Biochemist: The target is a DUF2769 domain-containing protein: MGSVEKSKENLSKCICMKCPSYSFACKMKAMPKNVMSMMKGDISKVEHMEGLFCSFGISKCITEEKGCICGDCKVYKENNLTNSYYCLVENGK

The starting design is an 86-residue minibinder: SAPHGLFLFAKIVNGEEISVEEKKIAFYETKELIKEFYKYDPKPEFKEAIKMADELYQLAKEGASLKELKEKFKILIEMLDEIANQ

A model of the two together, with the target as the first chain:
Amino acid sequence: MGSVEKSKENLSKCICMKCPSYSFACKMKAMPKNVMSMMKGDISKVEHMEGLFCSFGISKCITEEKGCICGDCKVYKENNLTNSYYCLVENGK
Amino acid sequence: SAPHGLFLFAKIVNGEEISVEEKKIAFYETKELIKEFYKYDPKPEFKEAIKMADELYQLAKEGASLKELKEKFKILIEMLDEIANQ
């Protein structure tokens, strides 16, 4: 479990889907699976999602650094995060 | 923008209250997202997904039950998963 809570509030604030590093191909493959996970009701028990990477860990799809917007994210700010590319590097860099 | 619709619908299926207007927005934005998927990868199966999103939108406008909306939304999401990962 990362330092950022696995919660619906954090998911609703998350902007990973708008990130230039989150390719459209990865979004297409991930988005239905992410929604299926959210439909299960207890997000704290979900092992992984392809979003909120500062909580769920590195992506299984994203591979390239094409810019990072973590600093603009409310979840990032509220949790006093300081790194970038949480989608690519465990605990960011 | 488009992902907001999917997150609003997740609130519905988890039993959270949202307004009829929020339901309409959720399904409209979901439909727009599927159109973006089709534009990016023009598989004909996305057209069937768009039709199902239209049906969900109409049901939401008519005030359909949460159970009915949840059942149809689940079918739509499973369809999108299959198309995107075929």
């Amino acid at each position: 479990m990362g330092s950022v809570e696995k919660s619906k509030e954090n998911l609703s604030k998350c902007i990973c889907m708008k990130c230039p590093s989150y390719s459209f191909a990865c979004k297409m493959k991930a988005m239905p699976k992410n929604v299926m996970s959210m439909m299960k009701g207890d997000i704290s028990k979900v092992e992984h999602m392809e979003g909120l990477f500062c909580s769920f860990g590195i992506s299984k799809c994203i591979t390239e650094e094409k810019g990072c917007i973590c600093g603009d994210c409310k979840v990032y700010k509220e949790n006093n995060l300081t790194n970038s590319y949480y989608c690519l590097v465990e605990n960011g860099k | 923008s488009a992902p907001h619709g999917l997150f609003l619908f997740a609130k519905i299926v988890n039993g959270e209250e949202i307004s009829v207007e929020e339901k309409k927005i959720a399904f409209y934005e979901t439909k727009e997202l599927i159109k973006e998927f089709y534009k990016y990868d023009p598989k004909p199966e996305f057209k069937e997904a768009i039709k199902m999103a239209d049906e969900l939108y109409q049901l939401a406008k008519e005030g359909a039950s949460l159970k009915e909306l949840k059942e149809k939304f689940k079918i739509l999401i499973e369809m999108l998963d299959e198309i995107a990962n075929q």

Where do they meet?

Structural biologist: On a helical, methionine-rich stretch of the target. Binder helix 1 lies against target Met31, Val35, Met38 and Met39, helix 2 covers Phe24 and Met28, and helix 4 runs past Pro32, Lys33 and Met36. All structures and outcomes here are computed estimates, not measurements.

Biochemist: Does Tyr40His, in binder helix 2, loosen the hold on the target?

Structural biologist: Yes, the predicted hold is reduced. Tyrosine spans target Phe24, Ala25 and Met28, whereas histidine reaches only Phe24. The smaller, more polar ring probably covers this patch less well here. The starting design remains the parent.

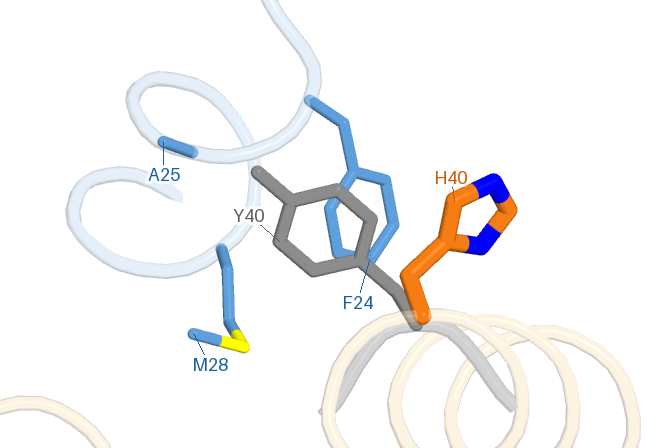
Tyr40His, with the old side chain gray, the new one orange, and target Phe24, Ala25 and Met28 blue. Each close-up shows one of several predicted models, with close polar atoms joined by dashes; the text counts only contacts that most of the models share.

Biochemist: Does Phe73Leu, in helix 4, compromise recognition?

Structural biologist: Yes, recognition is predicted to suffer. Phenylalanine rests on target Val35 and Met39, while leucine makes no lasting contact, presumably for lack of reach. New contacts from binder Phe7 and Ala84 do not make up the difference.

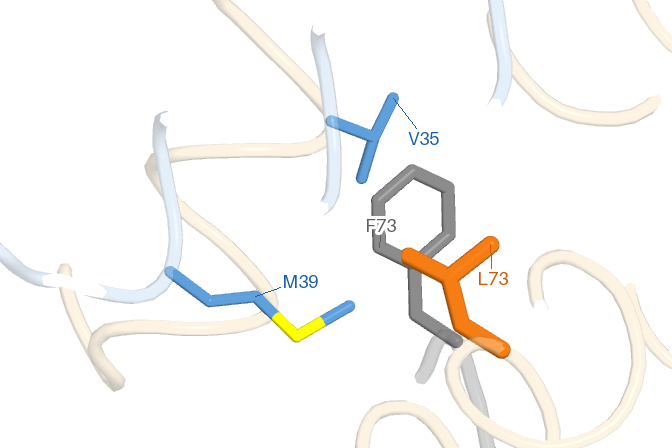
Phe73Leu beside target Val35 and Met39.

Biochemist: Is the mutant with Tyr40Arg and Lys72Arg a weaker or stronger partner?

Structural biologist: Weaker, by prediction. Arg40 keeps target Phe24 but loses Ala25 and Met28, and binder Glu16 loses its salt bridge to target Lys8. Position 72, in helix 4, engages the target in neither form, so I suspect the missing ring, though the replacements aren't separated.

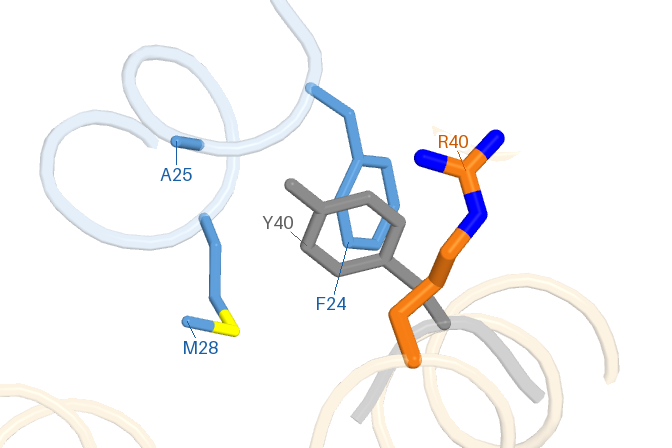
Tyr40Arg beside target Phe24, Ala25 and Met28.

Biochemist: Does Ile12Ser, in helix 1, reduce the hold?

Structural biologist: No, the modelled hold becomes firmer, and this mutant becomes the parent. Neither side chain steadily touches the target, so the effect looks indirect. Binder Phe7 gains target Val35 and binder Asn14 gains a hydrogen bond to the backbone of target Met39, although binder Glu16 loses its salt bridge.

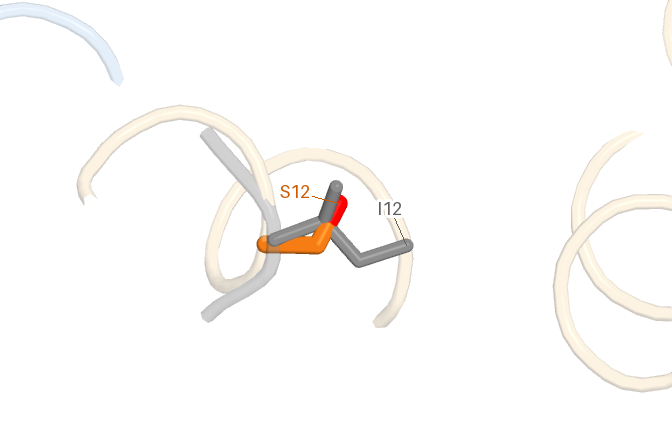
Ile12Ser, with no target residue near enough to draw.

Biochemist: Does Glu36Tyr, in helix 2, impair recognition?

Structural biologist: Yes, computed recognition declines. Glutamate only grazes target Phe24, and tyrosine settles against it, while binder Asp81 loses its packing against target Lys33. The contacts don't clearly explain the decline.

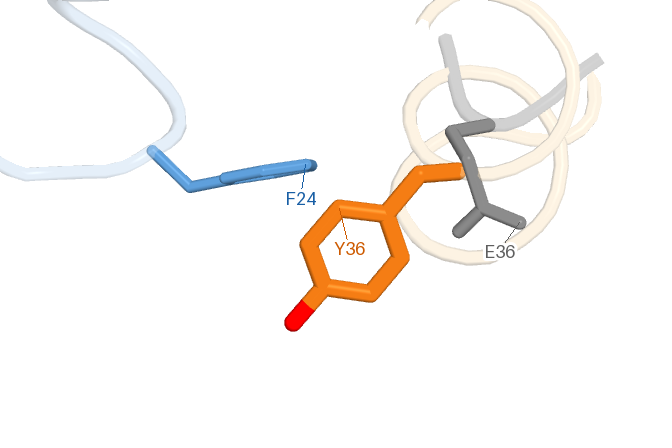
Glu36Tyr beside target Phe24.

Biochemist: Does Leu33Tyr, in the same helix, make a weaker or stronger partner?

Structural biologist: Weaker, the prediction suggests. Tyrosine turns a glancing contact with target Met31 into a fuller one, and binder Phe7 gains target Asn34. Those gains don't account for the result; perhaps the bulk or the hydroxyl is awkward to accommodate.

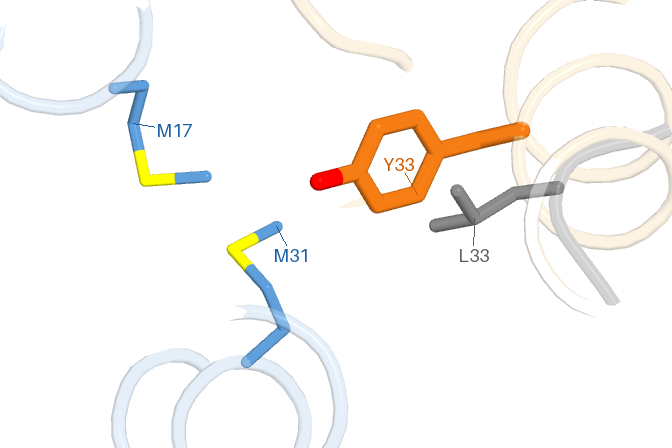
Leu33Tyr beside target Met17 and Met31.

Biochemist: Do Leu80Trp and Asp81Val together, in helix 4, loosen the hold?

Structural biologist: Yes, the predicted hold falls sharply. In the parent, both residues touch target Pro32, and Asp81 also meets Met36 and forms a salt bridge with Lys33. The mutant cannot be placed reliably on the target. Crowding by tryptophan, loss of the charge, or both could be responsible.

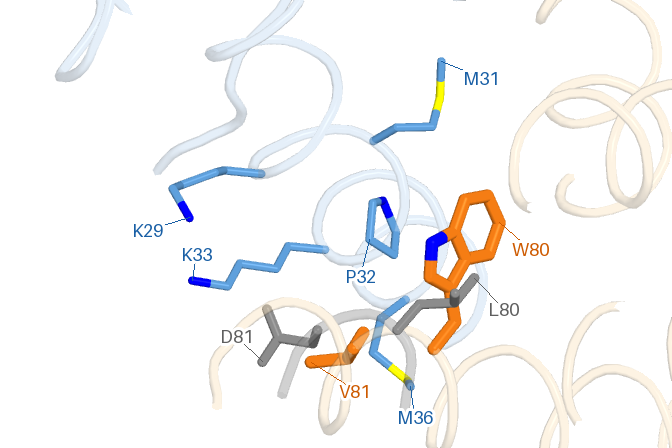
Leu80Trp and Asp81Val beside target Lys29, Met31, Pro32, Lys33 and Met36.

Biochemist: Does Ile77Gln with Asp81Leu compromise recognition?

Structural biologist: Yes, severely, according to the prediction. Ile77 in helix 4 normally nestles among target Pro32, Val35 and Met36, and the mutant has no trustworthy binding arrangement. Glutamine brings polarity to a greasy patch and leucine cannot pair with target Lys33, but neither can be blamed alone.

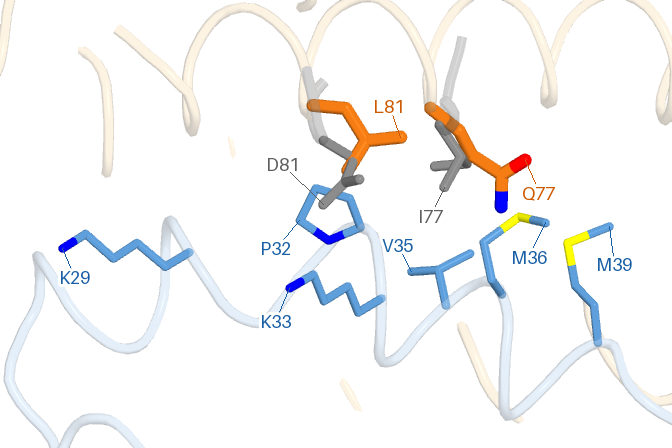
Ile77Gln and Asp81Leu beside target Pro32, Lys33, Val35 and Met36.

Biochemist: Is the single Asp81Asn mutant a weaker or stronger partner?

Structural biologist: Weaker, as modelled. Asparagine still touches target Pro32 and Met36, but the salt bridge to Lys33 becomes a hydrogen bond. Since the side chains are nearly the same size, the negative charge itself probably matters.

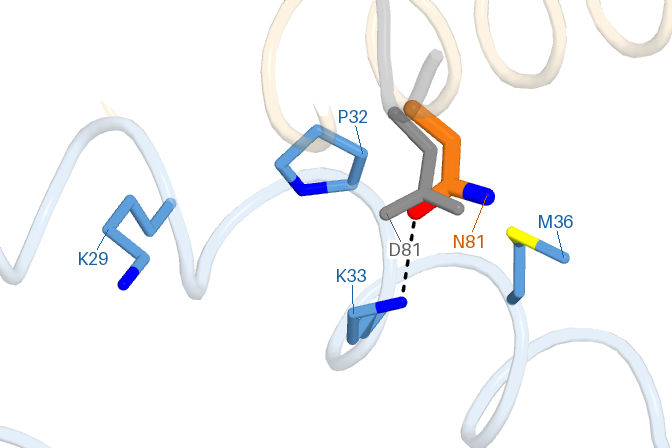
Asp81Asn beside target Lys29, Pro32, Lys33 and Met36.

Biochemist: Does Leu80Gly reduce the hold?

Structural biologist: Yes, the expected hold is greatly reduced. Leucine leans on target Pro32, and with glycine the binder's placement becomes uncertain. Glycine removes the hydrophobic side chain and tends to destabilize helices, so both the interface and helix 4 may suffer.

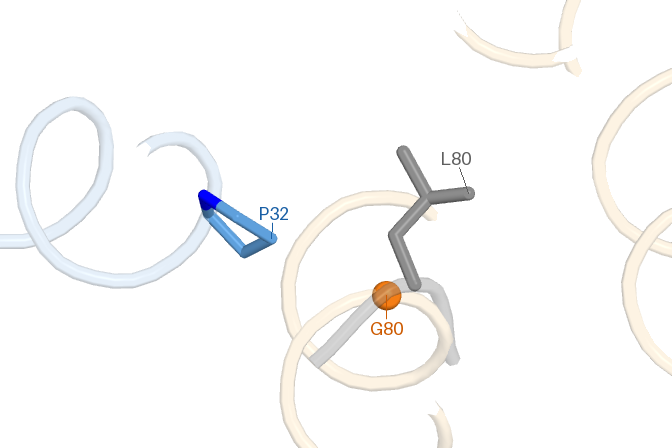
Leu80Gly beside target Pro32.

Biochemist: Does Asn14Gln, in the loop after helix 1, impair recognition?

Structural biologist: No, predicted recognition is about the same. Asparagine hydrogen-bonds to the backbone of target Met38 and Met39, and glutamine keeps the Met39 bond, while binder Phe7 loses target Val35. The longer amide seems tolerable, but the parent keeps Asn14.

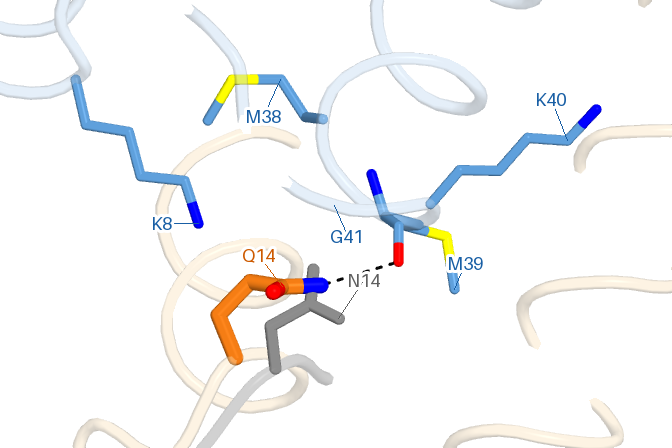
Asn14Gln beside target Lys8, Met38, Met39, Lys40 and Gly41.

Biochemist: Is the Phe73Val mutant a weaker or stronger partner?

Structural biologist: It is predicted to be weaker. Valine retains target Met39 but loses Val35. Binder Pro3 also leaves target Met17 and Met31, and binder Asn14 loses its bond to Met39. As with leucine, a smaller hydrophobic group seems a poor substitute for the ring.

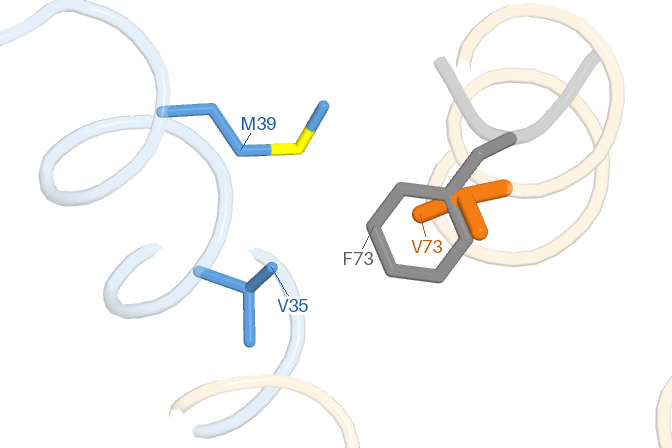
Phe73Val beside target Val35 and Met39.

Biochemist: Does Asn85Tyr, at the end of helix 4, loosen the hold?

Structural biologist: Yes, the computed hold is looser. Asparagine touches target Lys29 and hydrogen-bonds to its backbone. Tyrosine lies against Lys29 and Lys33 without that bond, suggesting that the short amide's interaction is worth more than the added surface.

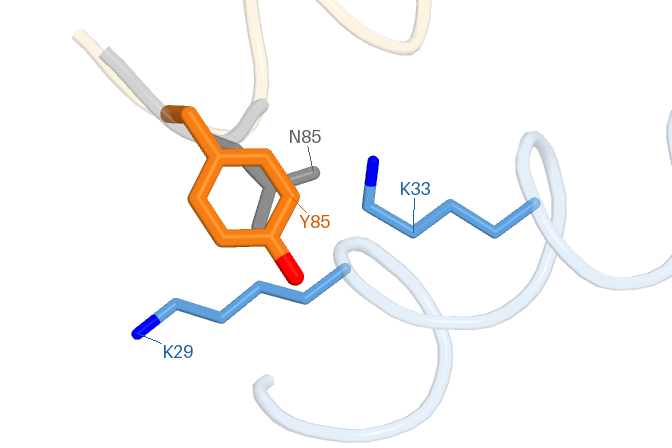
Asn85Tyr beside target Lys29 and Lys33.

Biochemist: Does Pro3Phe, at the start of helix 1, compromise recognition?

Structural biologist: No, predicted recognition improves, and Phe3 joins Ser12 in the parent. Proline touches target Met17 and Met31; phenylalanine keeps both and extends to Phe24 and Lys27. Flexible methionines fit well around aromatic rings, and the extra buried surface probably outweighs binder Asp41 losing target Met28.

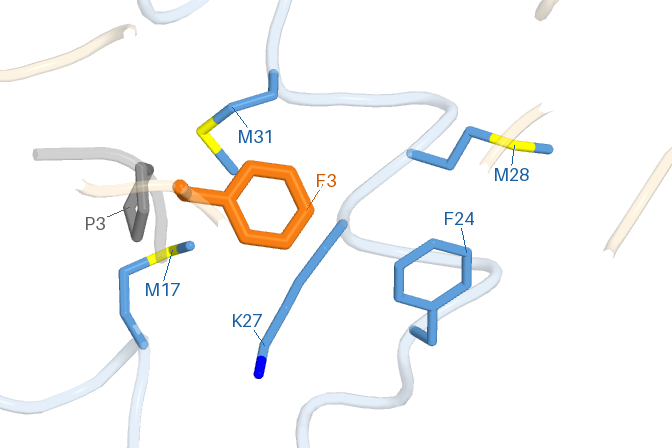
Pro3Phe beside target Met17, Phe24, Lys27, Met28 and Met31.

Biochemist: Does Phe7Val with Phe73Tyr make a weaker or stronger partner?

Structural biologist: Far weaker, in the prediction. Phe7, in helix 1, sits among target Met17, Met31, Val35 and Met38, whereas valine meets target Lys8, Leu11 and Ser12. Tyr73 keeps Val35 but loses Met39, and binder Phe3 leaves target Phe24, Lys27 and Met31. The binder apparently shifts, and either replacement could contribute.

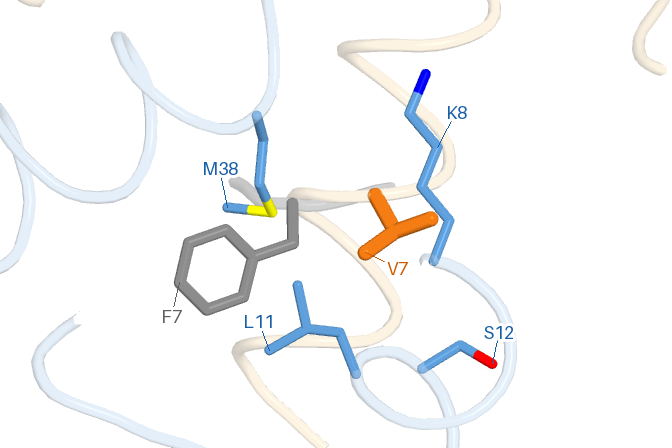
Phe7Val, with the old binder laid onto the new pose, beside target Lys8, Leu11, Ser12 and Met38.

Biochemist: Does His4Asn, in helix 1, reduce the hold?

Structural biologist: Yes, the modelled hold drops greatly. Histidine has no stable target contact, and asparagine merely brushes the target's Ser12. Yet binder Phe3, Phe7 and Lys11 lose target Phe24, Met17 and Met38, respectively. His4 may help position the helix, though its own contacts don't explain the loss.

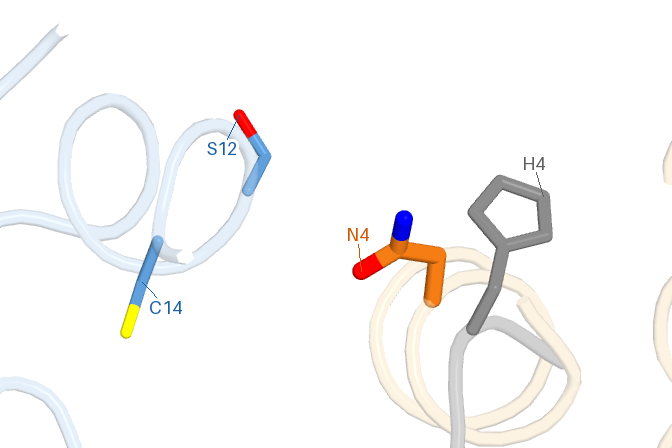
His4Asn, with the old binder laid onto the new pose, beside target Ser12 and Cys14.

Biochemist: Does Phe7Tyr with Ala84Ile impair recognition?

Structural biologist: No, recognition is predicted to improve, and both enter the parent. Tyr7 keeps target Met17, Val35 and Met38, gives up Met31, and hydrogen-bonds to Asn34. In helix 4, Ile84 retains alanine's contact with target Met28 and adds Lys29. Binder Phe3 gains Met28, while binder Asp81 loses some packing. The hydroxyl and the larger aliphatic group could both help, but their shares are unknown.

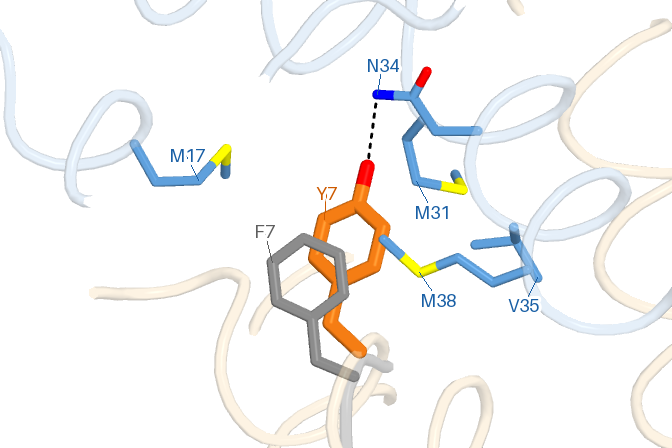
Phe7Tyr beside target Met17, Met31, Asn34, Val35 and Met38.

Biochemist: On this parent, does Tyr40His make a weaker or stronger partner?

Structural biologist: Neither, as computed, so Tyr40 stays. Histidine now reaches target Phe24, Ala25 and Met28, just as tyrosine does. Its earlier cost may therefore reflect how the surrounding interface positions the smaller ring.

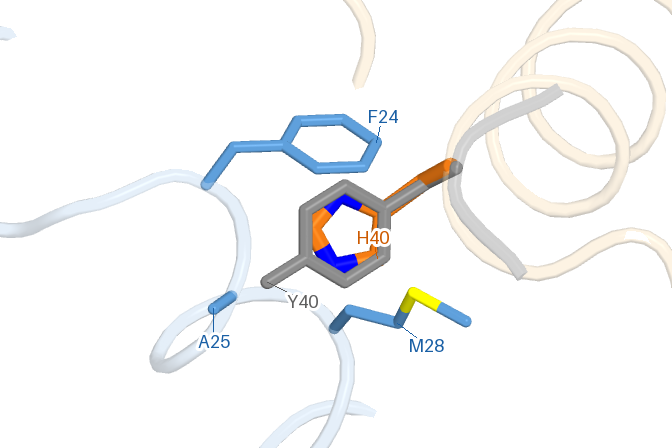
Tyr40His beside target Phe24, Ala25 and Met28.

Biochemist: Does Glu62Gln, in helix 3, loosen the hold?

Structural biologist: No, the predicted hold is essentially unchanged, and the replacement isn't kept. Neither residue makes a persistent contact with the target, so this charge probably matters little to the interface.

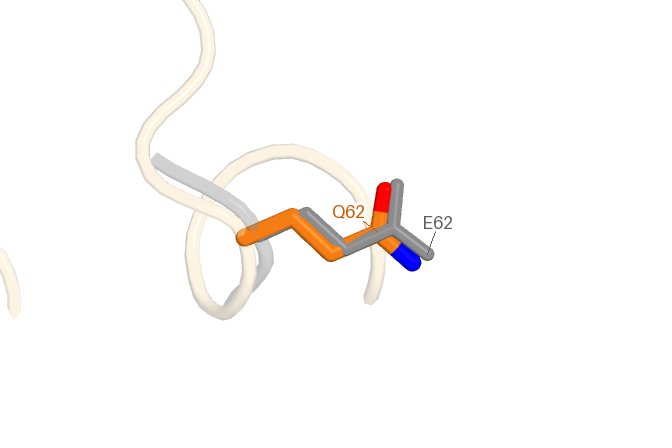
Glu62Gln, with no target residue near enough to draw.

Biochemist: Which design comes out best overall?

Structural biologist: The one carrying Pro3Phe, Phe7Tyr, Ile12Ser and Ala84Ile: SAFHGLYLFAKSVNGEEISVEEKKIAFYETKELIKEFYKYDPKPEFKEAIKMADELYQLAKEGASLKELKEKFKILIEMLDEIINQ

It is predicted to bind far better than the starting design, with a confidently modelled interface.

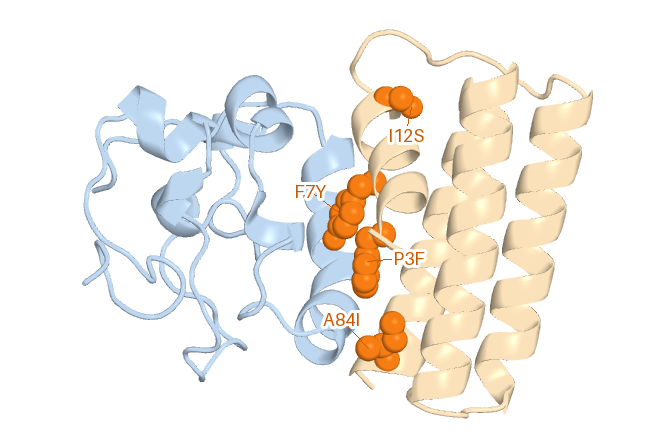
The final complex, with the target pale blue, the binder pale orange, and side chains that differ from the start as orange spheres.

Biochemist: So what does this target want from a binder?

Structural biologist: The predictions favor aromatic rings against its methionine-rich surface. Binder Phe3 covers target Met17, Phe24 and Met31, Tyr7 lies on Val35 and Met38 while bonding to Asn34, and Phe73 spans Val35 and Met39. Position 40 suits a ring over target Phe24, Ala25 and Met28, with tyrosine more dependable than histidine. Aliphatic binder Ile77, Leu80 and Ile84 complete the hydrophobic face, although the evidence for Tyr7, Ile77 and Ile84 comes from paired replacements.

At the edges, they favor a negative charge at binder position 81 for target Lys33, asparagine at 85 for the Lys29 backbone, and an amide at 14 for the Met39 backbone. Binder His4 and Ser12 are preferred too, apparently for indirect reasons.

They disfavor smaller side chains at 73, glycine at 80, a neutral residue at 81, and tyrosine at 33, 36 or 85. An added ring appears to pay where it reaches into a hydrophobic cluster, as at position 3, but touching more of the target does not by itself improve predicted binding.